Designing a minibinder for methylthioribulose-1-phosphate dehydratase

How can a small protein grip a surface that mixes proline-rich loop with charged helices? Binding displaces water, so any polar group it buries needs a new partner. That is the problem at this site on methylthioribulose-1-phosphate dehydratase from Pezizomycotina.

Target sequence: MAQEIEKTNNDHLVQSSDPEHPANLIPELCRKFYNWGWVTGTGGGTSIRRGDHIFIAPSGVQKELIQPHNIFVLEFPTPKYPPSDRKYIRKPLELKPSACTPLFLTAFERGAGCCIHTHSQWAVLVTLLVEREKGPDACFEISNIEQIKGIPRGKGKGMLGFFDTLRIPIIENTAFEEDLTESLEKAMDQYPDTYAVLVRRHGIYVWGDDVAKAKTQCESLDYLFQLAVEMHKLGLPWVK

Starting binder, 65 residues: RDRYRRIDDDIIDEYLDSDDFKDGEFDYDAFKRWYRRNIDRDDDDFDIRFDFYRFRNAYYRRRRR

Modelled complex:
Amino acid sequence: MAQEIEKTNNDHLVQSSDPEHPANLIPELCRKFYNWGWVTGTGGGTSIRRGDHIFIAPSGVQKELIQPHNIFVLEFPTPKYPPSDRKYIRKPLELKPSACTPLFLTAFERGAGCCIHTHSQWAVLVTLLVEREKGPDACFEISNIEQIKGIPRGKGKGMLGFFDTLRIPIIENTAFEEDLTESLEKAMDQYPDTYAVLVRRHGIYVWGDDVAKAKTQCESLDYLFQLAVEMHKLGLPWVK
Amino acid sequence: RDRYRRIDDDIIDEYLDSDDFKDGEFDYDAFKRWYRRNIDRDDDDFDIRFDFYRFRNAYYRRRRR
């Protein structure tokens, strides 16, 4: 009917032949992350900000099946709370946006252009090992591994060096999403140079100034987490 | 350079506790006048609207439940 057609005319926001358009990138990234084991079982997600628009994947959809027409678009800036006040410019019918939306918004408020959330088992395992070996207040730390050079020292500070110690803060998982979002904000305040925060027994949030940087950081960190788990099994220390 | 960090929790609490704010009422034009007196006279609408939502989110957290 005419009203329903008019309510969906913002579909142009996700229709593009450009492979670099966020509505095309998010499905492609989700398929890759699914194949890598990071977002199976509908966990995790990816969001991209371009200018005054935020593109977010739906919740409850198998990540390898996401299509551009499934993508939500929000205006940026937008209220985080209450959820009903968020300024959605485009909503796919009969879908809900990612439950991670307020955590993605937190990254964008702090200047990120892309934020990725995974349930990688390696990320989960290092949160448990750090708690057992160093206590609940400790960060994940690793040094003297070449791959740490793929992680920025901080905005405008170049990359970490081989001899540096990579430090990733760990926050506790929570029953309510707004408490997790508050914990993420506090961790970002305490560690202003970080591009990632681990969540105990849950996974990780990784962000970057753009899609390529966020993706590279996710890949490098997951390599390091798997390596750290295997090094622990062999009795090899993470920090020299 | 990080505009998010120019406004701390004390500044937010000052507004939320002030006579310029009526509990539960978020009027952008009233906030914009307060902002220009107390934070920055010349910030553009995007920056002021960005901070308006920060103050609103802080209020929501204070009264959560």

All structures and outcomes here are computed predictions, unverified by experiment. Mutations are always in the binder, and each mutant is made from and compared with the incumbent, the best design so far.

Q: Is the combination p.Tyr4Arg, p.Tyr53Leu and p.Arg64Phe affinity-enhancing, affinity-reducing or affinity-neutral?

A: Affinity-reducing, by prediction. Binder position 4 lies in a loop, and 53 and 64 in helix 3. Neither this mutant nor the starting design can be placed reliably on the target, so contacts offer no explanation.

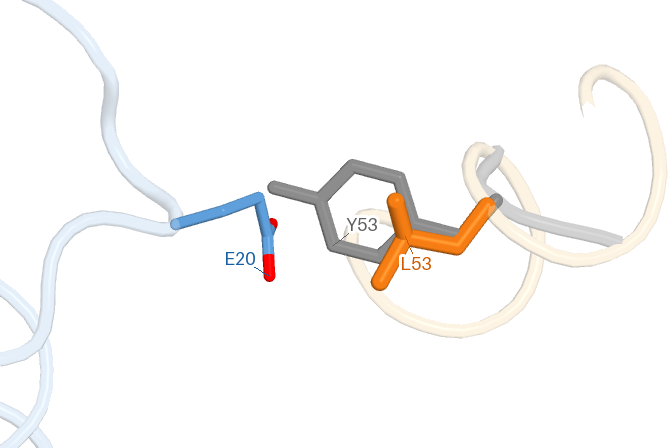
Position of p.Tyr53Leu with target Glu20, the old binder overlaid on the new pose, showing the old side chain gray, the new orange and the target blue. In every panel, a dashed line is a polar contact in that particular model; only those that persist from model to model count as bonds in the text.

Q: Are p.Phe46Asn, p.Phe50Lys and p.Tyr53Leu together harmful or helpful to the complex?

A: Harmful, as modelled. Helix 3 gives up aromatic rings, but the binding arrangement remains uncertain, as does the cause.

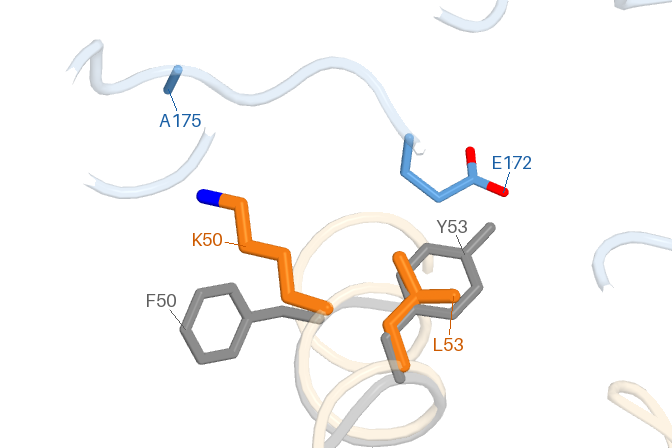
Mutations p.Tyr53Leu and p.Phe50Lys with target Glu172 and Ala175, the old binder overlaid on the new pose.

Q: Does p.Tyr60Val make a better or a worse binder?

A: A worse binder is predicted. Valine is smaller and suits helices less well, which might matter in helix 3, though there are no dependable contacts to check.

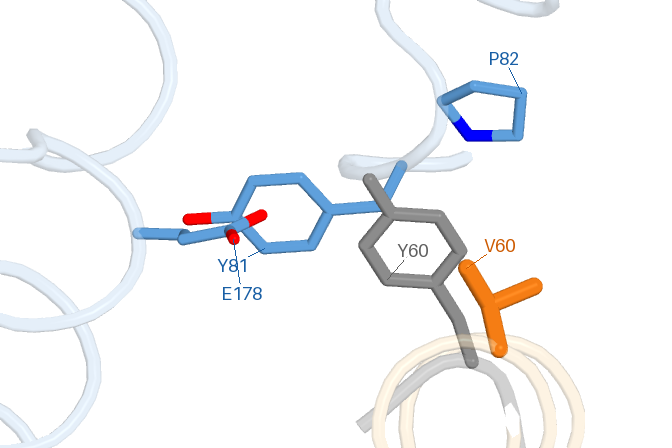
Mutation p.Tyr60Val with target Tyr81, Pro82 and Glu178.

Q: Do p.Arg5Tyr, p.Phe46Ala and p.Tyr60Asp leave affinity intact?

A: No, predicted affinity drops. These changes to the early loop and helix 3 yield no trustworthy placement to interpret. The starting design remains the incumbent.

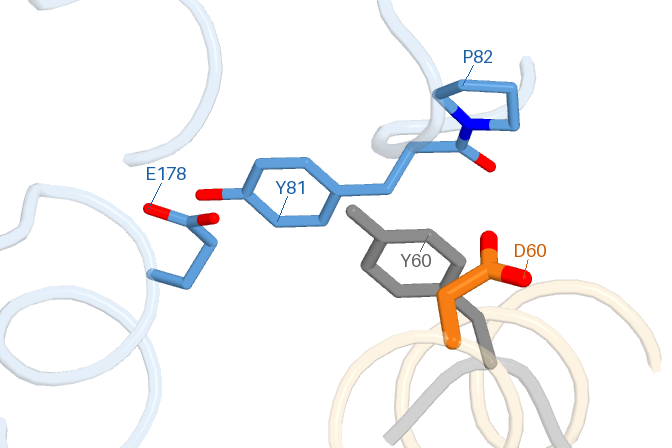
Mutation p.Tyr60Asp with target Tyr81, Pro82 and Glu178.

Q: Does the p.Asn57Asp mutant bind more tightly than the incumbent?

A: Yes, far more tightly by prediction, and it becomes the incumbent. The binder now takes a definite position. Its Asp57, in helix 3, rests against target Pro79, Lys80 and Tyr81 and hydrogen-bonds to the backbone of the latter two. Aspartate is nearly the same shape as asparagine, but its charged carboxylate is a stronger hydrogen-bond acceptor, which probably suits this loop.

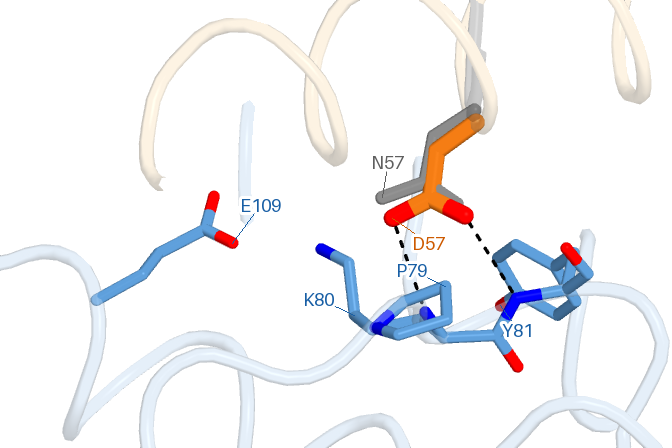
Mutation p.Asn57Asp with target Pro79, Lys80, Tyr81 and Glu109.

Q: How would you categorise the joint effect of p.Phe50Ile, p.Tyr53Phe and p.Arg64Lys on affinity?

A: Affinity-enhancing, as computed, and all three carry forward. Binder Ile50 keeps the phenylalanine's contacts with target Phe76, Pro77 and Glu109. Binder Phe53, lacking the hydroxyl, stays against target Pro77, Thr78 and Pro79 but leaves Lys87. Binder Lys64 forms a salt bridge with target Glu178, which arginine merely touches.

Elsewhere, binder Arg56 gains a hydrogen bond to the target's Tyr81 backbone, while binder Asp2 and Arg6 lose salt bridges. No single mutation can take the credit.

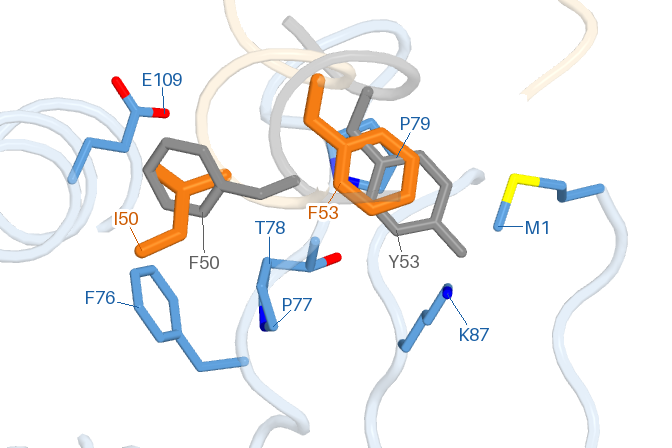
Mutations p.Tyr53Phe and p.Phe50Ile with target Phe76, Pro77, Thr78, Pro79, Lys87 and Glu109.

Q: Do p.Asp20Tyr, p.Asp23Asn and p.Phe46Val harm or help the complex?

A: Neither; the prediction is roughly neutral, and the incumbent stays. Binder loop positions 20 and 23 make no lasting target contact before or after. Binder Phe46 lies against target Asp52, Phe76 and Pro77, whereas valine only grazes Pro77. The hydrogen bond from binder Arg56 also goes, with little apparent net cost.

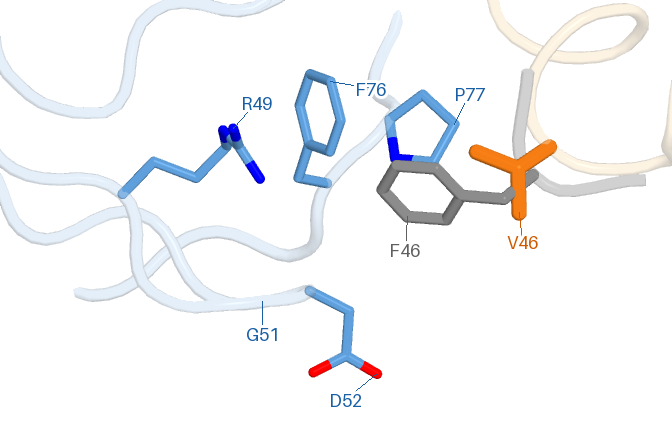
Mutation p.Phe46Val with target Asp52, Phe76 and Pro77.

Q: Is the binder better or worse with p.Phe46Tyr, p.Asp57Thr and p.Lys64Tyr?

A: Worse, by prediction. Binder Tyr46 adds hydrogen bonds to target Arg49 and the Gly51 backbone. However, binder Thr57 only brushes target Lys80 and Tyr81, losing the backbone hydrogen bonds and the Lys80 salt bridge that aspartate makes in the incumbent. Binder Tyr64 gives up the bridge to target Glu178. These losses plausibly outweigh the gains.

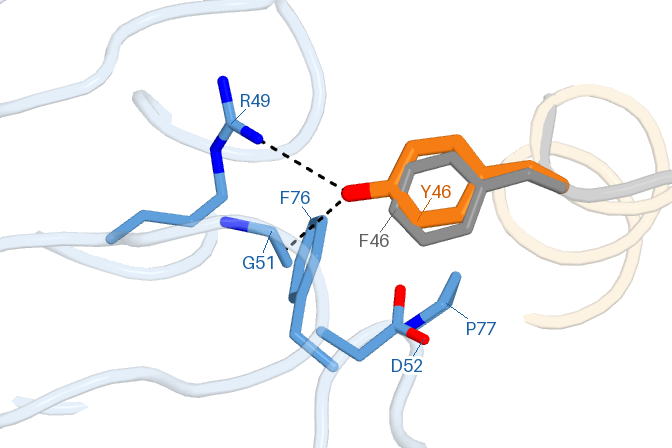
Mutation p.Phe46Tyr with target Arg49, Gly51, Asp52, Phe76 and Pro77.

Q: Does affinity stay intact with p.Arg49Tyr, p.Arg54Pro and p.Arg61Tyr?

A: No, computed affinity drops sharply. In the incumbent, these helix 3 arginines meet target Pro77, Glu109 and Glu182 respectively, and the last also forms a salt bridge with Glu185. The mutant has no reliable placement. Proline may disrupt the helix, and losing positive charge beside glutamates may add to the harm.

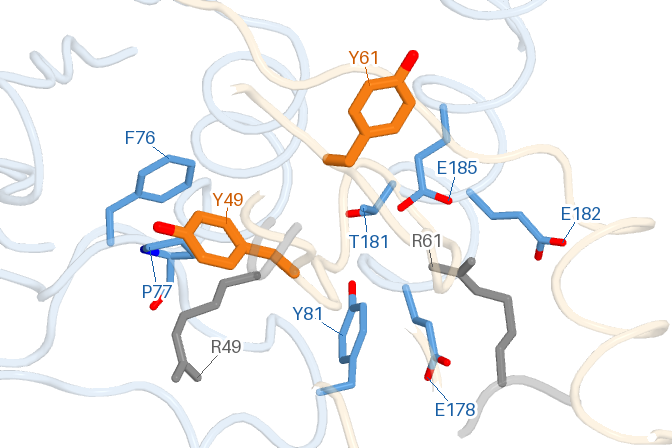
Mutations p.Arg61Tyr and p.Arg49Tyr with target Pro77, Glu182 and Glu185, the mutant overlaid on the earlier pose.

Q: Do p.Phe46Asn, p.Tyr60His and p.Arg65Asn give tighter binding than the incumbent's?

A: No, predicted binding is far weaker. Binder Asn46 scarcely reaches target Pro77, and the terminal Asn65 loses arginine's salt bridge with target Glu182. Binder His60 still meets target Tyr81 and Pro82, though with a smaller, more polar ring. Any of these changes could contribute.

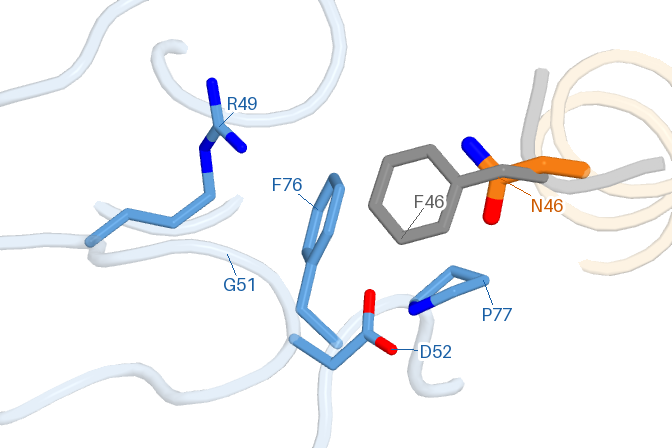
Mutation p.Phe46Asn with target Asp52, Phe76 and Pro77.

Q: Is p.Asp57Asn affinity-enhancing, affinity-reducing or affinity-neutral?

A: Strongly affinity-reducing, as modelled. Asparagine keeps the backbone hydrogen bonds to target Lys80 and Tyr81 but loses the Lys80 salt bridge and the close fit against Pro79 and Tyr81. Binder Arg65 also loses its bridge to target Glu182. Hydrogen bonding alone therefore seems insufficient. The negative charge probably matters, which fits the threonine mutant too.

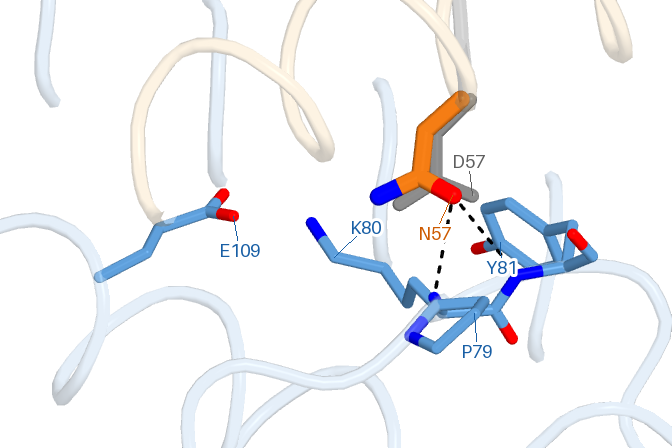
Mutation p.Asp57Asn with target Pro79, Lys80, Tyr81 and Glu109.

Q: Is p.Phe46Val alone harmful or helpful to the complex?

A: Neither; it is predicted to be roughly neutral and is not kept. Contact with target Asp52 and Phe76 disappears, leaving a light touch on Pro77. The ring apparently contributes less than its contacts suggest.

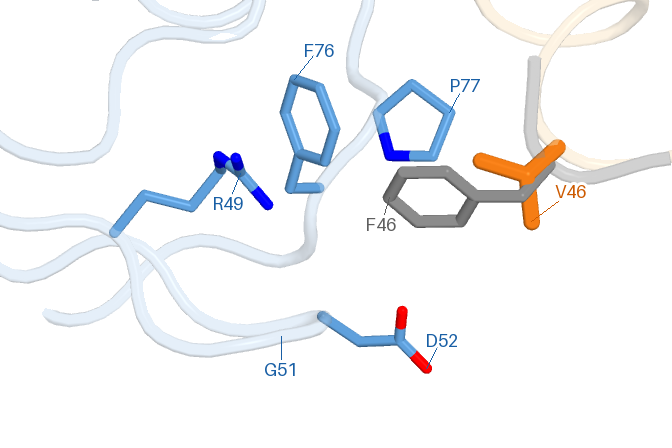
Mutation p.Phe46Val with target Arg49, Gly51, Asp52, Phe76 and Pro77.

Q: Would you expect a better or a worse binder from p.Arg49His, p.Tyr60Gln and p.Arg65Ile?

A: A far worse one is predicted. The replaced residues respectively touch target Pro77, lie against Tyr81 and Pro82, and pair with Glu182. The mutant has no dependable binding position, perhaps because several supports weaken together.

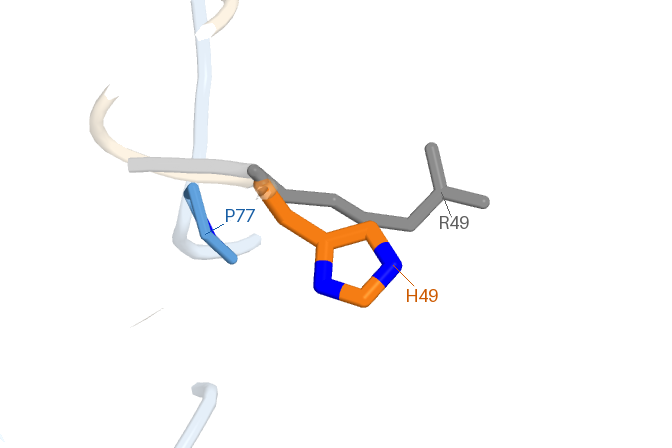
Mutation p.Arg49His with target Pro77, the mutant overlaid on the earlier pose.

Q: Is affinity preserved with p.Ile50Gln, p.Tyr60Phe and p.Arg61Asp?

A: No, expected affinity falls steeply, and the placement becomes uncertain. Judging from the incumbent, binder Gln50 would bring a polar amide to target Phe76 and Pro77, and binder Asp61 would face target Glu182 and Glu185 with like charge. Binder Phe60 loses only a hydroxyl, but its effect cannot be separated out.

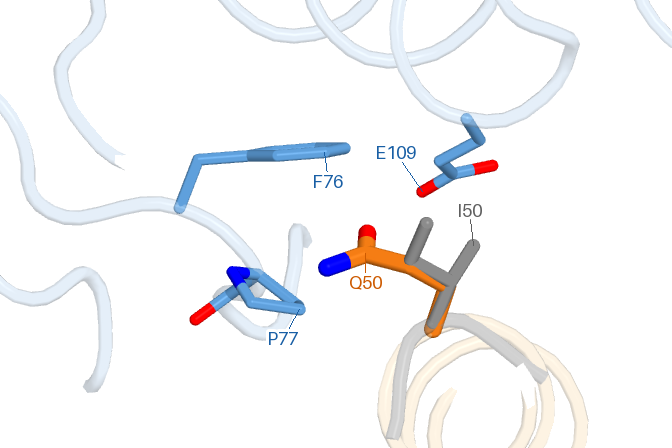
Mutation p.Ile50Gln with target Phe76, Pro77 and Glu109, the mutant overlaid on the earlier pose.

Q: Does the mutant with p.Tyr4Trp, p.Ala30Asp and p.Arg63Lys bind more tightly than the incumbent?

A: Yes, more tightly by prediction, and all three are kept. Binder Trp4 reaches from its loop to target Arg110, whereas tyrosine has no persistent contact. A broad indole ring suits arginine's flat, charged group. Binder positions 30, in helix 2, and 63, in helix 3, have no lasting target contact either way. Tryptophan is thus a plausible cause, though it is not tested alone.

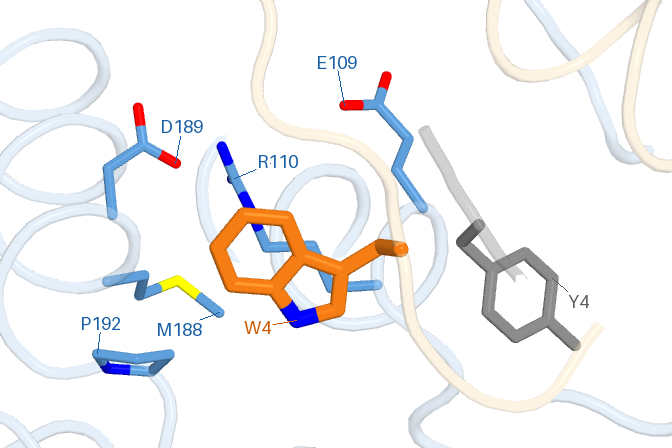
Mutation p.Tyr4Trp with target Glu109, Arg110, Met188, Asp189 and Pro192, the old binder overlaid on the new pose.

This mutant is the best design overall, with a confidently modelled interface and far better predicted binding than the start.

Final sequence: RDRWRRIDDDIIDEYLDSDDFKDGEFDYDDFKRWYRRNIDRDDDDFDIRIDFFRFRDAYYRRKKR

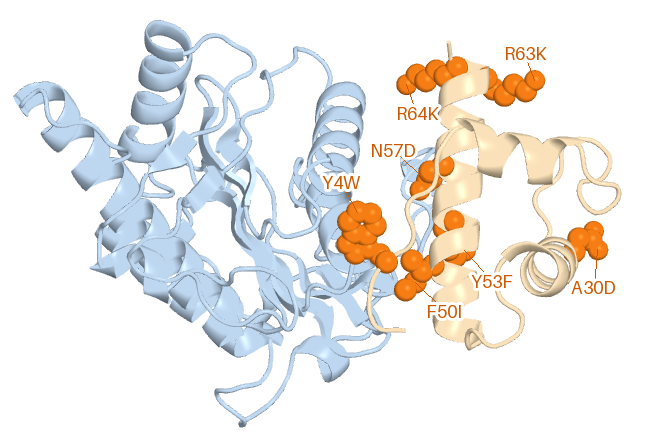
The final complex, with the target pale blue, the binder pale orange and side chains that differ from the start as orange spheres.

The predictions favor a binder whose third helix lies along the target loop from Phe76 to Pro82. The clearest preference is aspartate at binder position 57, accepting backbone hydrogen bonds and pairing with target Lys80. Around it, they favor nonpolar Ile50 and Phe53 near target Pro77, and tyrosine at 60 against target Tyr81 and Pro82. Positive side chains at binder positions 61, 64 and 65 pair with target Glu185, Glu178 and Glu182 respectively, and binder Trp4 may add support at target Arg110. These further preferences rest mostly on combined mutations, so they are less certain.

Binder position 46 tolerates valine as well as phenylalanine. The predictions argue against a neutral residue at 57 and, more tentatively, against proline within helix 3, polar residues at 50, replacing Tyr60, or removing the positive charges that face the target's glutamates.